Changing a nanobody against a DUF1801 protein

The target was a DUF1801 domain-containing protein from Bacillota: MKKNEQNVHTYIQSFPAHVQVKLQKLREIIKQCDPDVEEKIAWGVPTFYDHGYLLQIAAYQTYIGFYTNPEALQHFEKRLAPYKTNHKNTTHLPLDVDIDETLIKDMVTYCVQMNRKKSK

The starting binder was this nanobody, numbered sequentially rather than by an antibody scheme: QLQLVESGGGLVQAGGSMRLSCAASRNVSIPVGGWHRQAPGKQRELVAKIIGDNTNYADSVKGRFTISRDNTKNTVYLQMNSLKVEDTAVYYCAALSSGSPTDYWGQGTQVTVSS

Binding was never measured, and every structure and outcome here is a computed prediction.

The first variant changed binder proline 31 to tryptophan in CDR1 and isoleucine 51 to tryptophan in CDR2. The proline had rested against target Tyr53 and Asn89, the isoleucine against target Val45 and Tyr67. Predicted affinity decreased sharply, and the binder could no longer be placed reliably. Two such large rings may simply not have fitted.

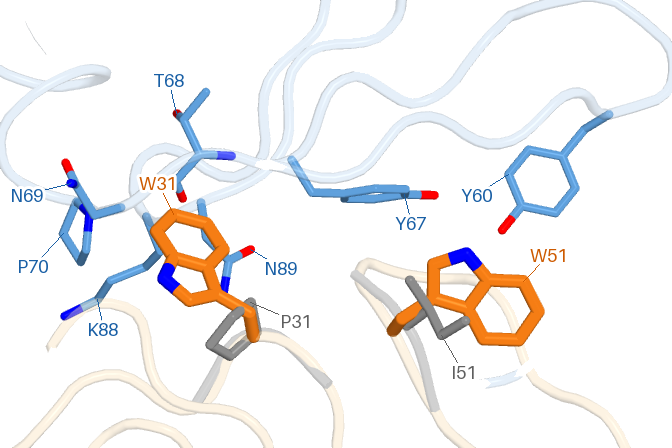
Proline 31 and isoleucine 51 to tryptophan, overlaid on the earlier pose near target Tyr67 and Asn89, with old side chains gray, new ones orange and target residues blue. The close-ups each come from a single predicted structure, whose polar contacts are dashed; the text counts only contacts that most of the models share.

In CDR3, the next variant changed leucine 96 to glutamate and serine 98 to arginine. The leucine had lain against target Trp43 and Tyr53, while the serine only grazed target Tyr53, Asn69 and Lys118. The pair was predicted to be strongly deleterious. No dependable pose emerged, but putting a charge between aromatic rings was a plausible cost.

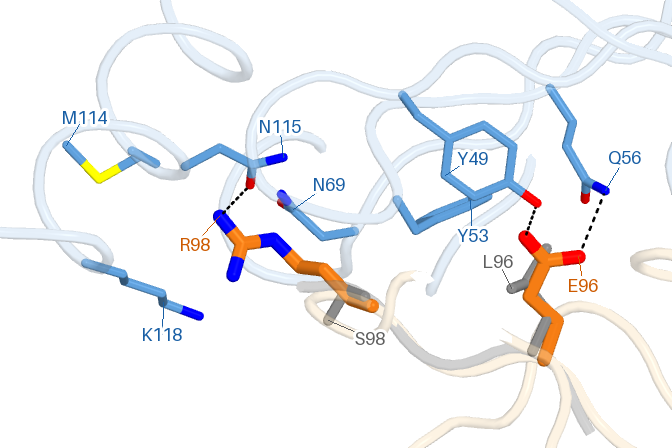
Leucine 96 to glutamate and serine 98 to arginine, with target Tyr53, Asn69 and Lys118.

Then came glycine 33 to valine in CDR1, with isoleucine 51 to leucine. The glycine had just reached target Trp43, and the isoleucine met target Val45 and Tyr67. Predicted affinity increased, making this the running best. Both positions kept their partners, while binder Pro31 stopped packing against target Asn89, and binder Asp103 against target Trp43. The contacts did not explain the gain.

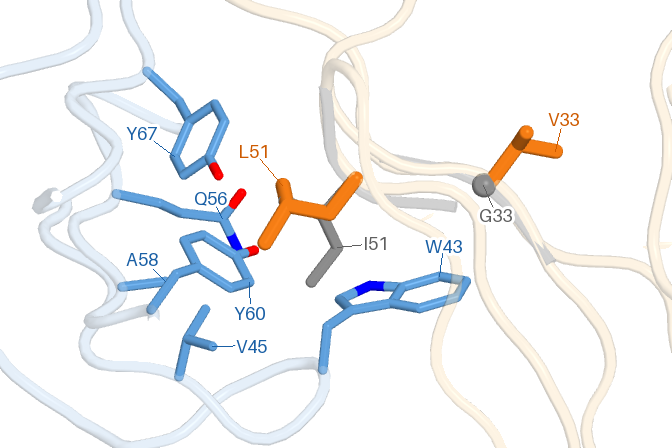
Isoleucine 51 to leucine and glycine 33 to valine, with target Trp43, Val45 and Tyr67.

On that design, CDR3 took leucine 96 to phenylalanine, serine 100 to threonine and aspartate 103 to leucine. The leucine had contacted target Trp43 and Tyr53, the serine brushed target Gly52 and Tyr53, and the aspartate hydrogen-bonded to Trp43. There was a large decrease in predicted affinity. Binder Phe96 met target Ala42, Trp43 and Tyr49 but left Tyr53, with which the threonine made a backbone hydrogen bond. Binder Leu103 lay against Trp43 without bonding to it. The bulkier ring or the lost bond could have been responsible.

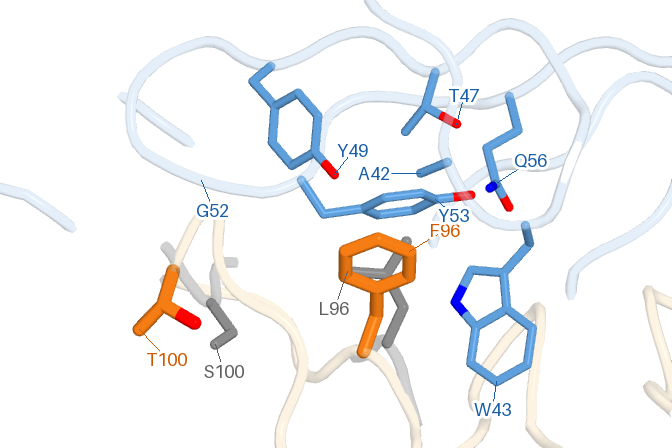
Leucine 96 to phenylalanine and serine 100 to threonine, with target Trp43, Tyr49 and Tyr53.

Valine 33 to alanine was paired with asparagine 54 to valine in CDR2. Binder Val33 had skimmed target Trp43, and the asparagine had touched target Tyr60 and hydrogen-bonded to target Tyr63. Predicted affinity decreased. The alanine still skimmed Trp43 and the new valine kept Tyr60, but the Tyr63 bond vanished, as did one between binder Asp53 and target His92. These polar losses may have outweighed the packing regained by binder Pro31 and Asp103.

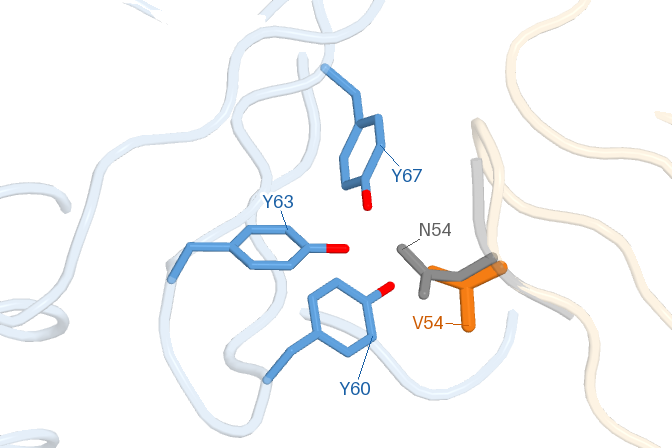
Asparagine 54 to valine, with target Tyr60, Tyr63 and Tyr67.

Next were proline 31 to isoleucine and, in CDR3, proline 101 to tyrosine. The first proline had leaned on target Tyr53, and the second hardly reached target Gly52. This was predicted to be beneficial, and both changes were carried forward. Binder Ile31 contacted target Tyr53 and Asn89, while binder Tyr101 covered target His51 and Gly52 and hydrogen-bonded to the His51 backbone. Together, the larger side chains probably filled space the prolines had left empty.

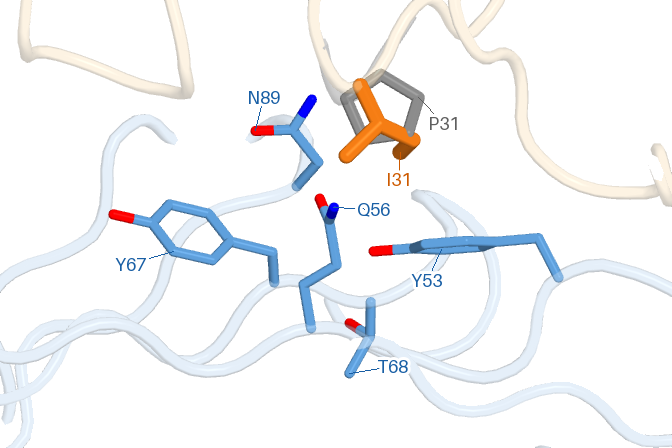
Proline 31 to isoleucine, with target Tyr53 and Asn89.

Another variant combined isoleucine 31 to proline, asparagine 54 to valine and asparagine 56 to aspartate. The isoleucine had touched target Tyr53 and Asn89, binder Asn54 engaged target Tyr60 and Tyr63, and its CDR2 neighbour Asn56 had no consistent partner. The set was predicted to be roughly neutral and was not kept. The proline lost Asn89, and the bonds to target Tyr63 and His92 disappeared again. However, binder Asp56 bonded to the backbone of target Met1, and binder Leu46 and Tyr101 gained packing against target Met1 and Tyr49 respectively, perhaps compensating.

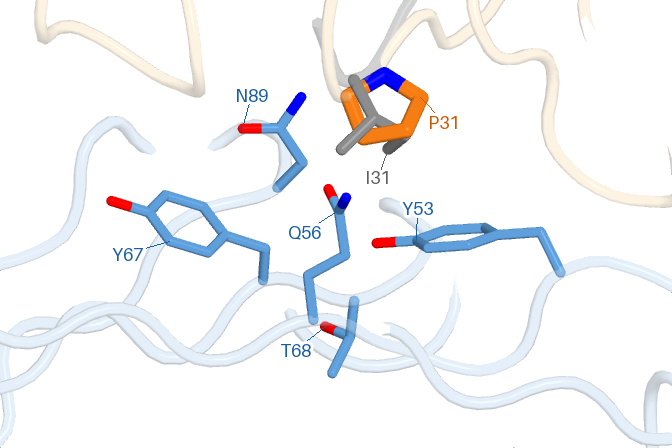
Isoleucine 31 to proline, with target Tyr53 and Asn89.

Glycine 34 to isoleucine, in CDR1, came with tyrosine 101 to asparagine. The glycine had lightly touched target Trp43, and the tyrosine covered target His51 and Gly52. Predicted affinity decreased greatly, with no trustworthy pose to inspect. Crowding near Trp43 and loss of the tyrosine ring were both possible causes.

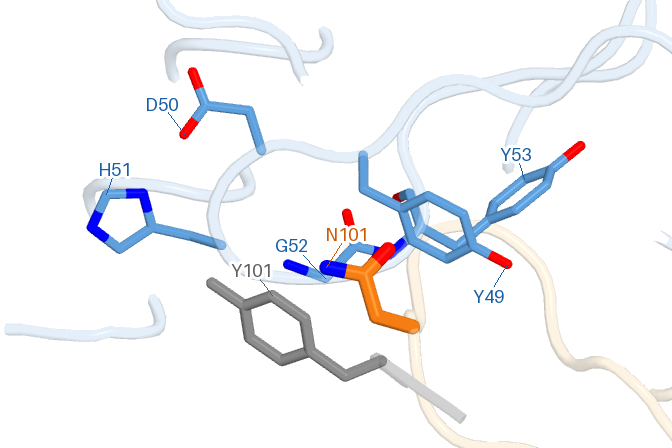
Tyrosine 101 to asparagine, overlaid on the earlier pose near target His51 and Gly52.

The following variant changed valine 32 to alanine in CDR1 and leucine 96 to glutamine. Both had pressed against target Trp43, and the leucine also against target Tyr53. The combination was predicted to be highly deleterious. Those contacts persisted, and the glutamine even added a hydrogen bond to target Gln56. Presumably that bond could not repay the loss of hydrophobic surface around the tryptophan.

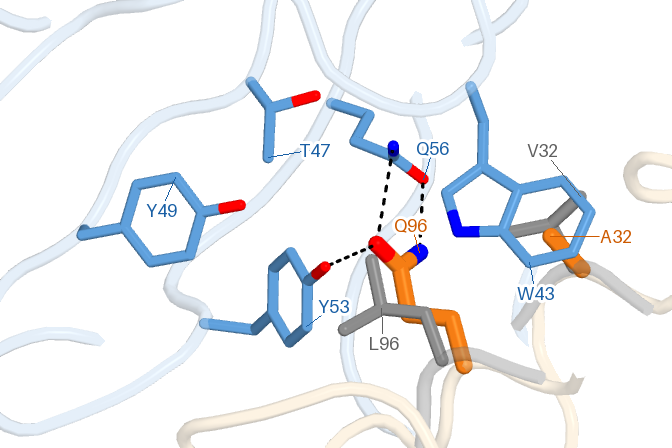
Leucine 96 to glutamine and valine 32 to alanine, with target Trp43, Tyr53 and Gln56.

Serine 29 to aspartate in CDR1 was tried with asparagine 56 to aspartate and, in CDR3, serine 97 to alanine. The first serine had sat against target Pro70, the asparagine had no stable contact, and the second serine grazed target Tyr53. Predicted affinity increased, and all three joined the running best. Neither aspartate found a lasting partner, and the alanine still only grazed Tyr53, so direct contacts offered no explanation. Longer-range attraction to the target's lysines was one possibility.

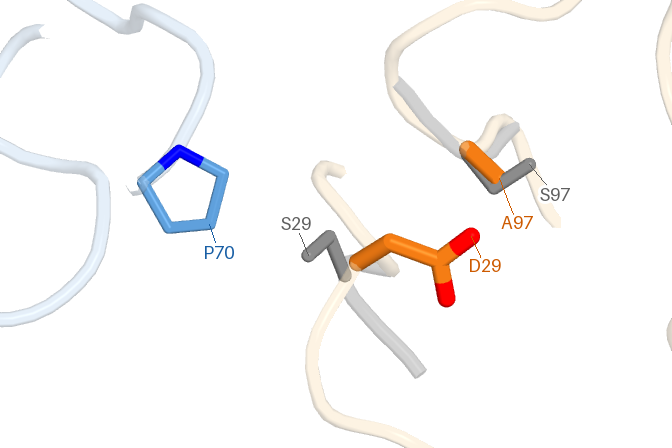
Serine 29 to aspartate and serine 97 to alanine, with target Pro70.

From there, leucine 51 to isoleucine accompanied leucine 96 to glutamine. The former leucine had contacted target Val45 and Tyr67, the latter target Trp43 and Tyr53. A decrease in predicted affinity followed. The isoleucine lost Val45, while the glutamine kept its neighbours and hydrogen-bonded to target Tyr49 and Gln56. Again, added hydrogen bonds seemed a poor trade for nonpolar packing.

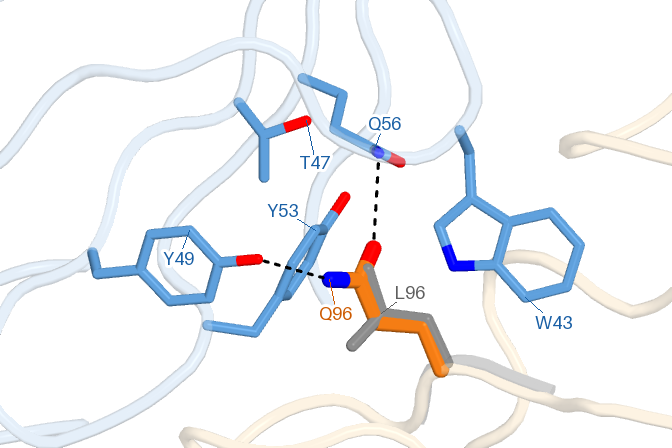
Leucine 96 to glutamine, with target Trp43, Tyr49, Tyr53 and Gln56.

Valine 32 to leucine and leucine 96 to threonine altered two residues flanking target Trp43. Predicted affinity decreased steeply. Binder Leu32 still met the ring, but the threonine hydrogen-bonded to it and packed only against target Tyr53. Farther away, binder Ile30 lost its backbone bond to target Asn89 and binder Leu51 lost target Val45, suggesting that the binder sat differently.

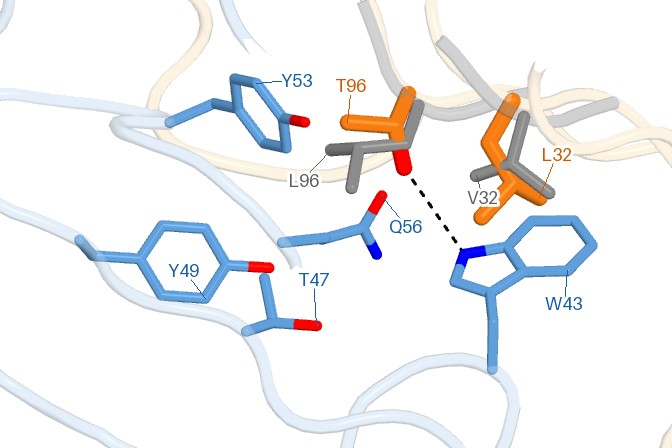
Leucine 96 to threonine and valine 32 to leucine, with target Trp43 and Tyr53.

The next pair was valine 32 to isoleucine and, in CDR2, aspartate 53 to glutamate. The valine had adjoined target Trp43, and the aspartate hydrogen-bonded to target His92. These changes were predicted to be deleterious. Both interactions survived, leaving the cause unclear, although an extra carbon at either site might have strained the fit.

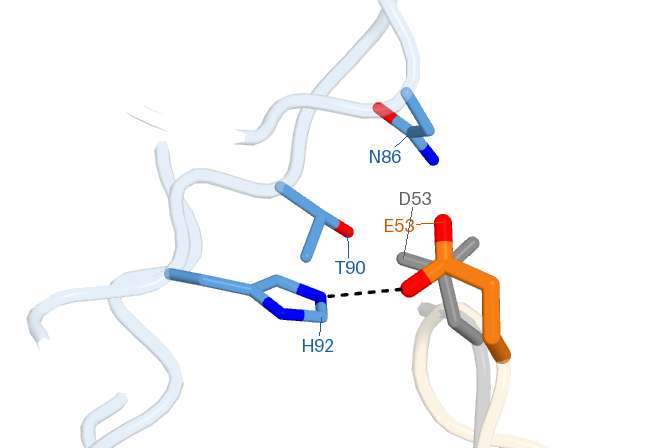
Aspartate 53 to glutamate, with target Asn86, Thr90 and His92.

Valine 32 to alanine was then combined with leucine 51 to isoleucine and tyrosine 101 to proline. The valine had met target Trp43, the leucine target Val45 and Tyr67, and the tyrosine, by now, target Tyr49 and Gly52. Predicted affinity decreased. The alanine and isoleucine kept those partners, but the proline made only glancing contact, so thinner packing may have contributed.

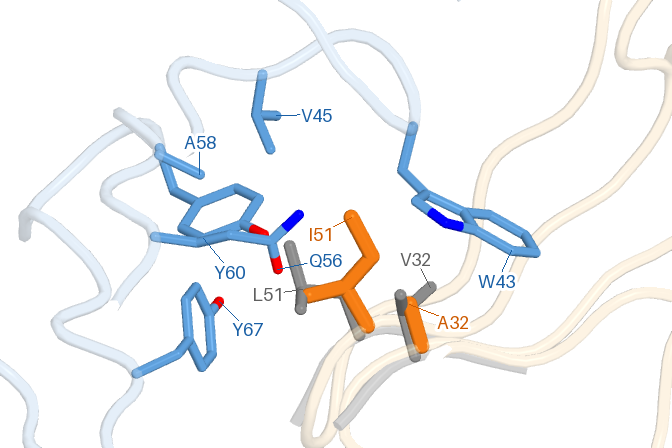
Leucine 51 to isoleucine and valine 32 to alanine, with target Trp43, Val45 and Tyr67.

A related variant made only leucine 51 to isoleucine, beside target Val45 and Tyr67, and tyrosine 101 to proline, beside target Tyr49 and Gly52. It too was predicted to be deleterious. The isoleucine held only Tyr67, and the proline scarcely reached its neighbours. This pair was therefore costly even with binder Val32 intact, probably through lost packing.

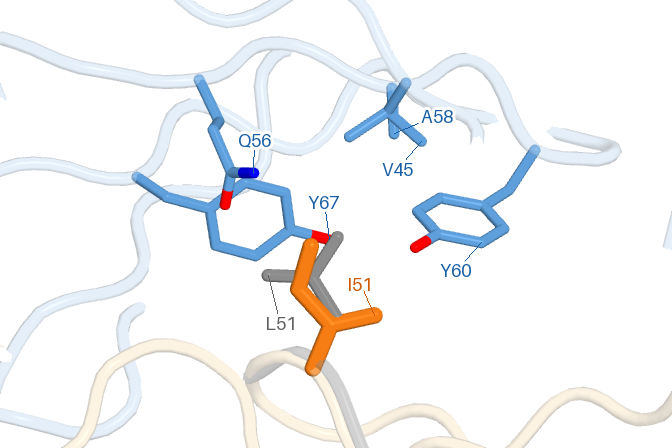
Leucine 51 to isoleucine, with target Val45 and Tyr67.

Isoleucine 30 to threonine, in CDR1, and serine 100 to methionine replaced residues whose backbones hydrogen-bonded to target Asn89 and Tyr53 respectively. The decrease in predicted affinity was large. The threonine kept its bond and added contact with target Lys88, whereas the methionine lost the Tyr53 bond. A side chain can affect where its backbone lies, and the longer one may have displaced the loop.

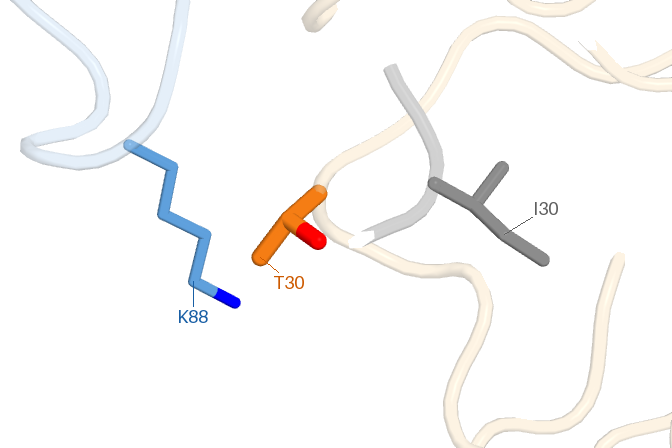
Isoleucine 30 to threonine near target Lys88, with the old binder overlaid on the new pose.

Valine 28 to leucine in CDR1 went with alanine 94 to tryptophan in CDR3. The valine had brushed target Pro70 and Lys88, and the alanine sat directly against target Trp43. This variant was predicted to be severely deleterious, and its pose was uncertain. Most likely a tryptophan found no room where a methyl group had been.

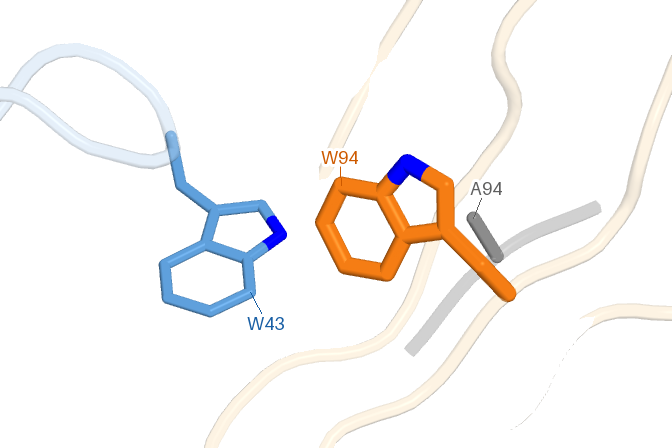
Alanine 94 to tryptophan, with target Trp43.

Valine 32 to isoleucine was also tried with serine 100 to leucine. The valine had rested on target Trp43, and the serine bonded backbone to backbone with target Tyr53. Predicted affinity decreased sharply. The isoleucine stayed against Trp43, but the leucine lost the backbone bond, as methionine had, again suggesting little room at binder position 100.

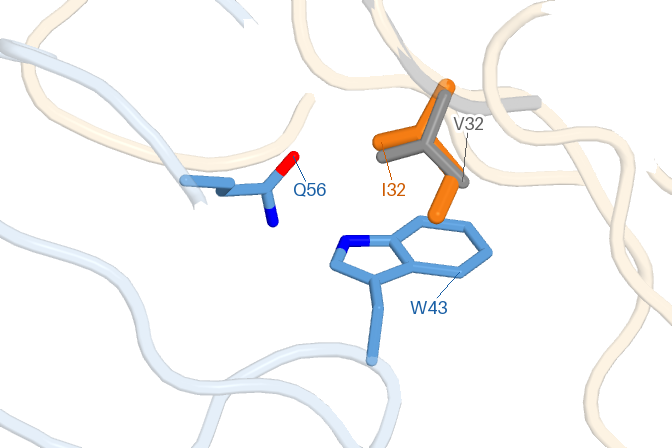
Valine 32 to isoleucine, with target Trp43 and Gln56.

The best design overall carried serine 29 to aspartate, proline 31 to isoleucine, glycine 33 to valine, isoleucine 51 to leucine, asparagine 56 to aspartate, serine 97 to alanine and proline 101 to tyrosine. Its interface was confidently modelled, and its predicted affinity was far above that of the start.

Its sequence was: QLQLVESGGGLVQAGGSMRLSCAASRNVDIIVVGWHRQAPGKQRELVAKILGDNTDYADSVKGRFTISRDNTKNTVYLQMNSLKVEDTAVYYCAALASGSYTDYWGQGTQVTVSS

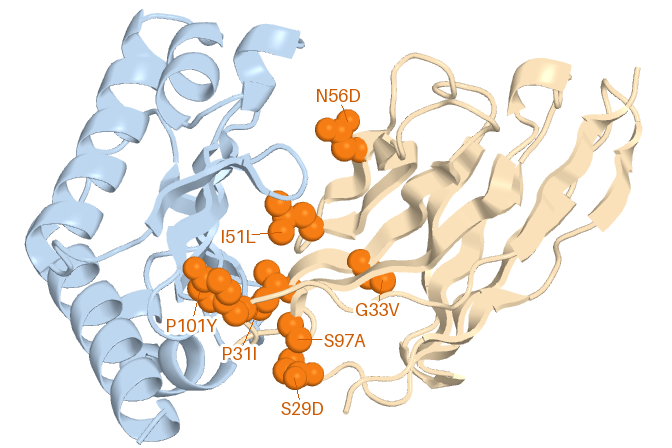
The final complex, with the target pale blue, the binder pale orange and side chains that differ from the start as orange spheres.

So what did this target want? The predictions favored a snug, largely nonpolar pocket around target Trp43, formed by binder Val32, His36, Leu46, Lys49, Ala94 and Leu96, with hydrogen bonds from binder Lys49 and Asp103. Around it they favored binder Ile31 against target Tyr53 and Asn89, binder Leu51 against target Val45 and Tyr67, and binder Tyr101 against target Tyr49 and Gly52. Short polar binder residues completed the interface, with Asp53 bonding to target His92, Asn54 to target Tyr63, and the Ser100 backbone to target Tyr53.

Because changes always came in groups, each single preference remained an inference. With that caution, the predictions favored keeping binder positions 34, 94 and 100 small and valine at 32, and avoiding polar, charged or aromatic replacements for Leu96, paired tryptophans at 31 and 51, and new hydrogen bonds bought at the expense of hydrophobic fit.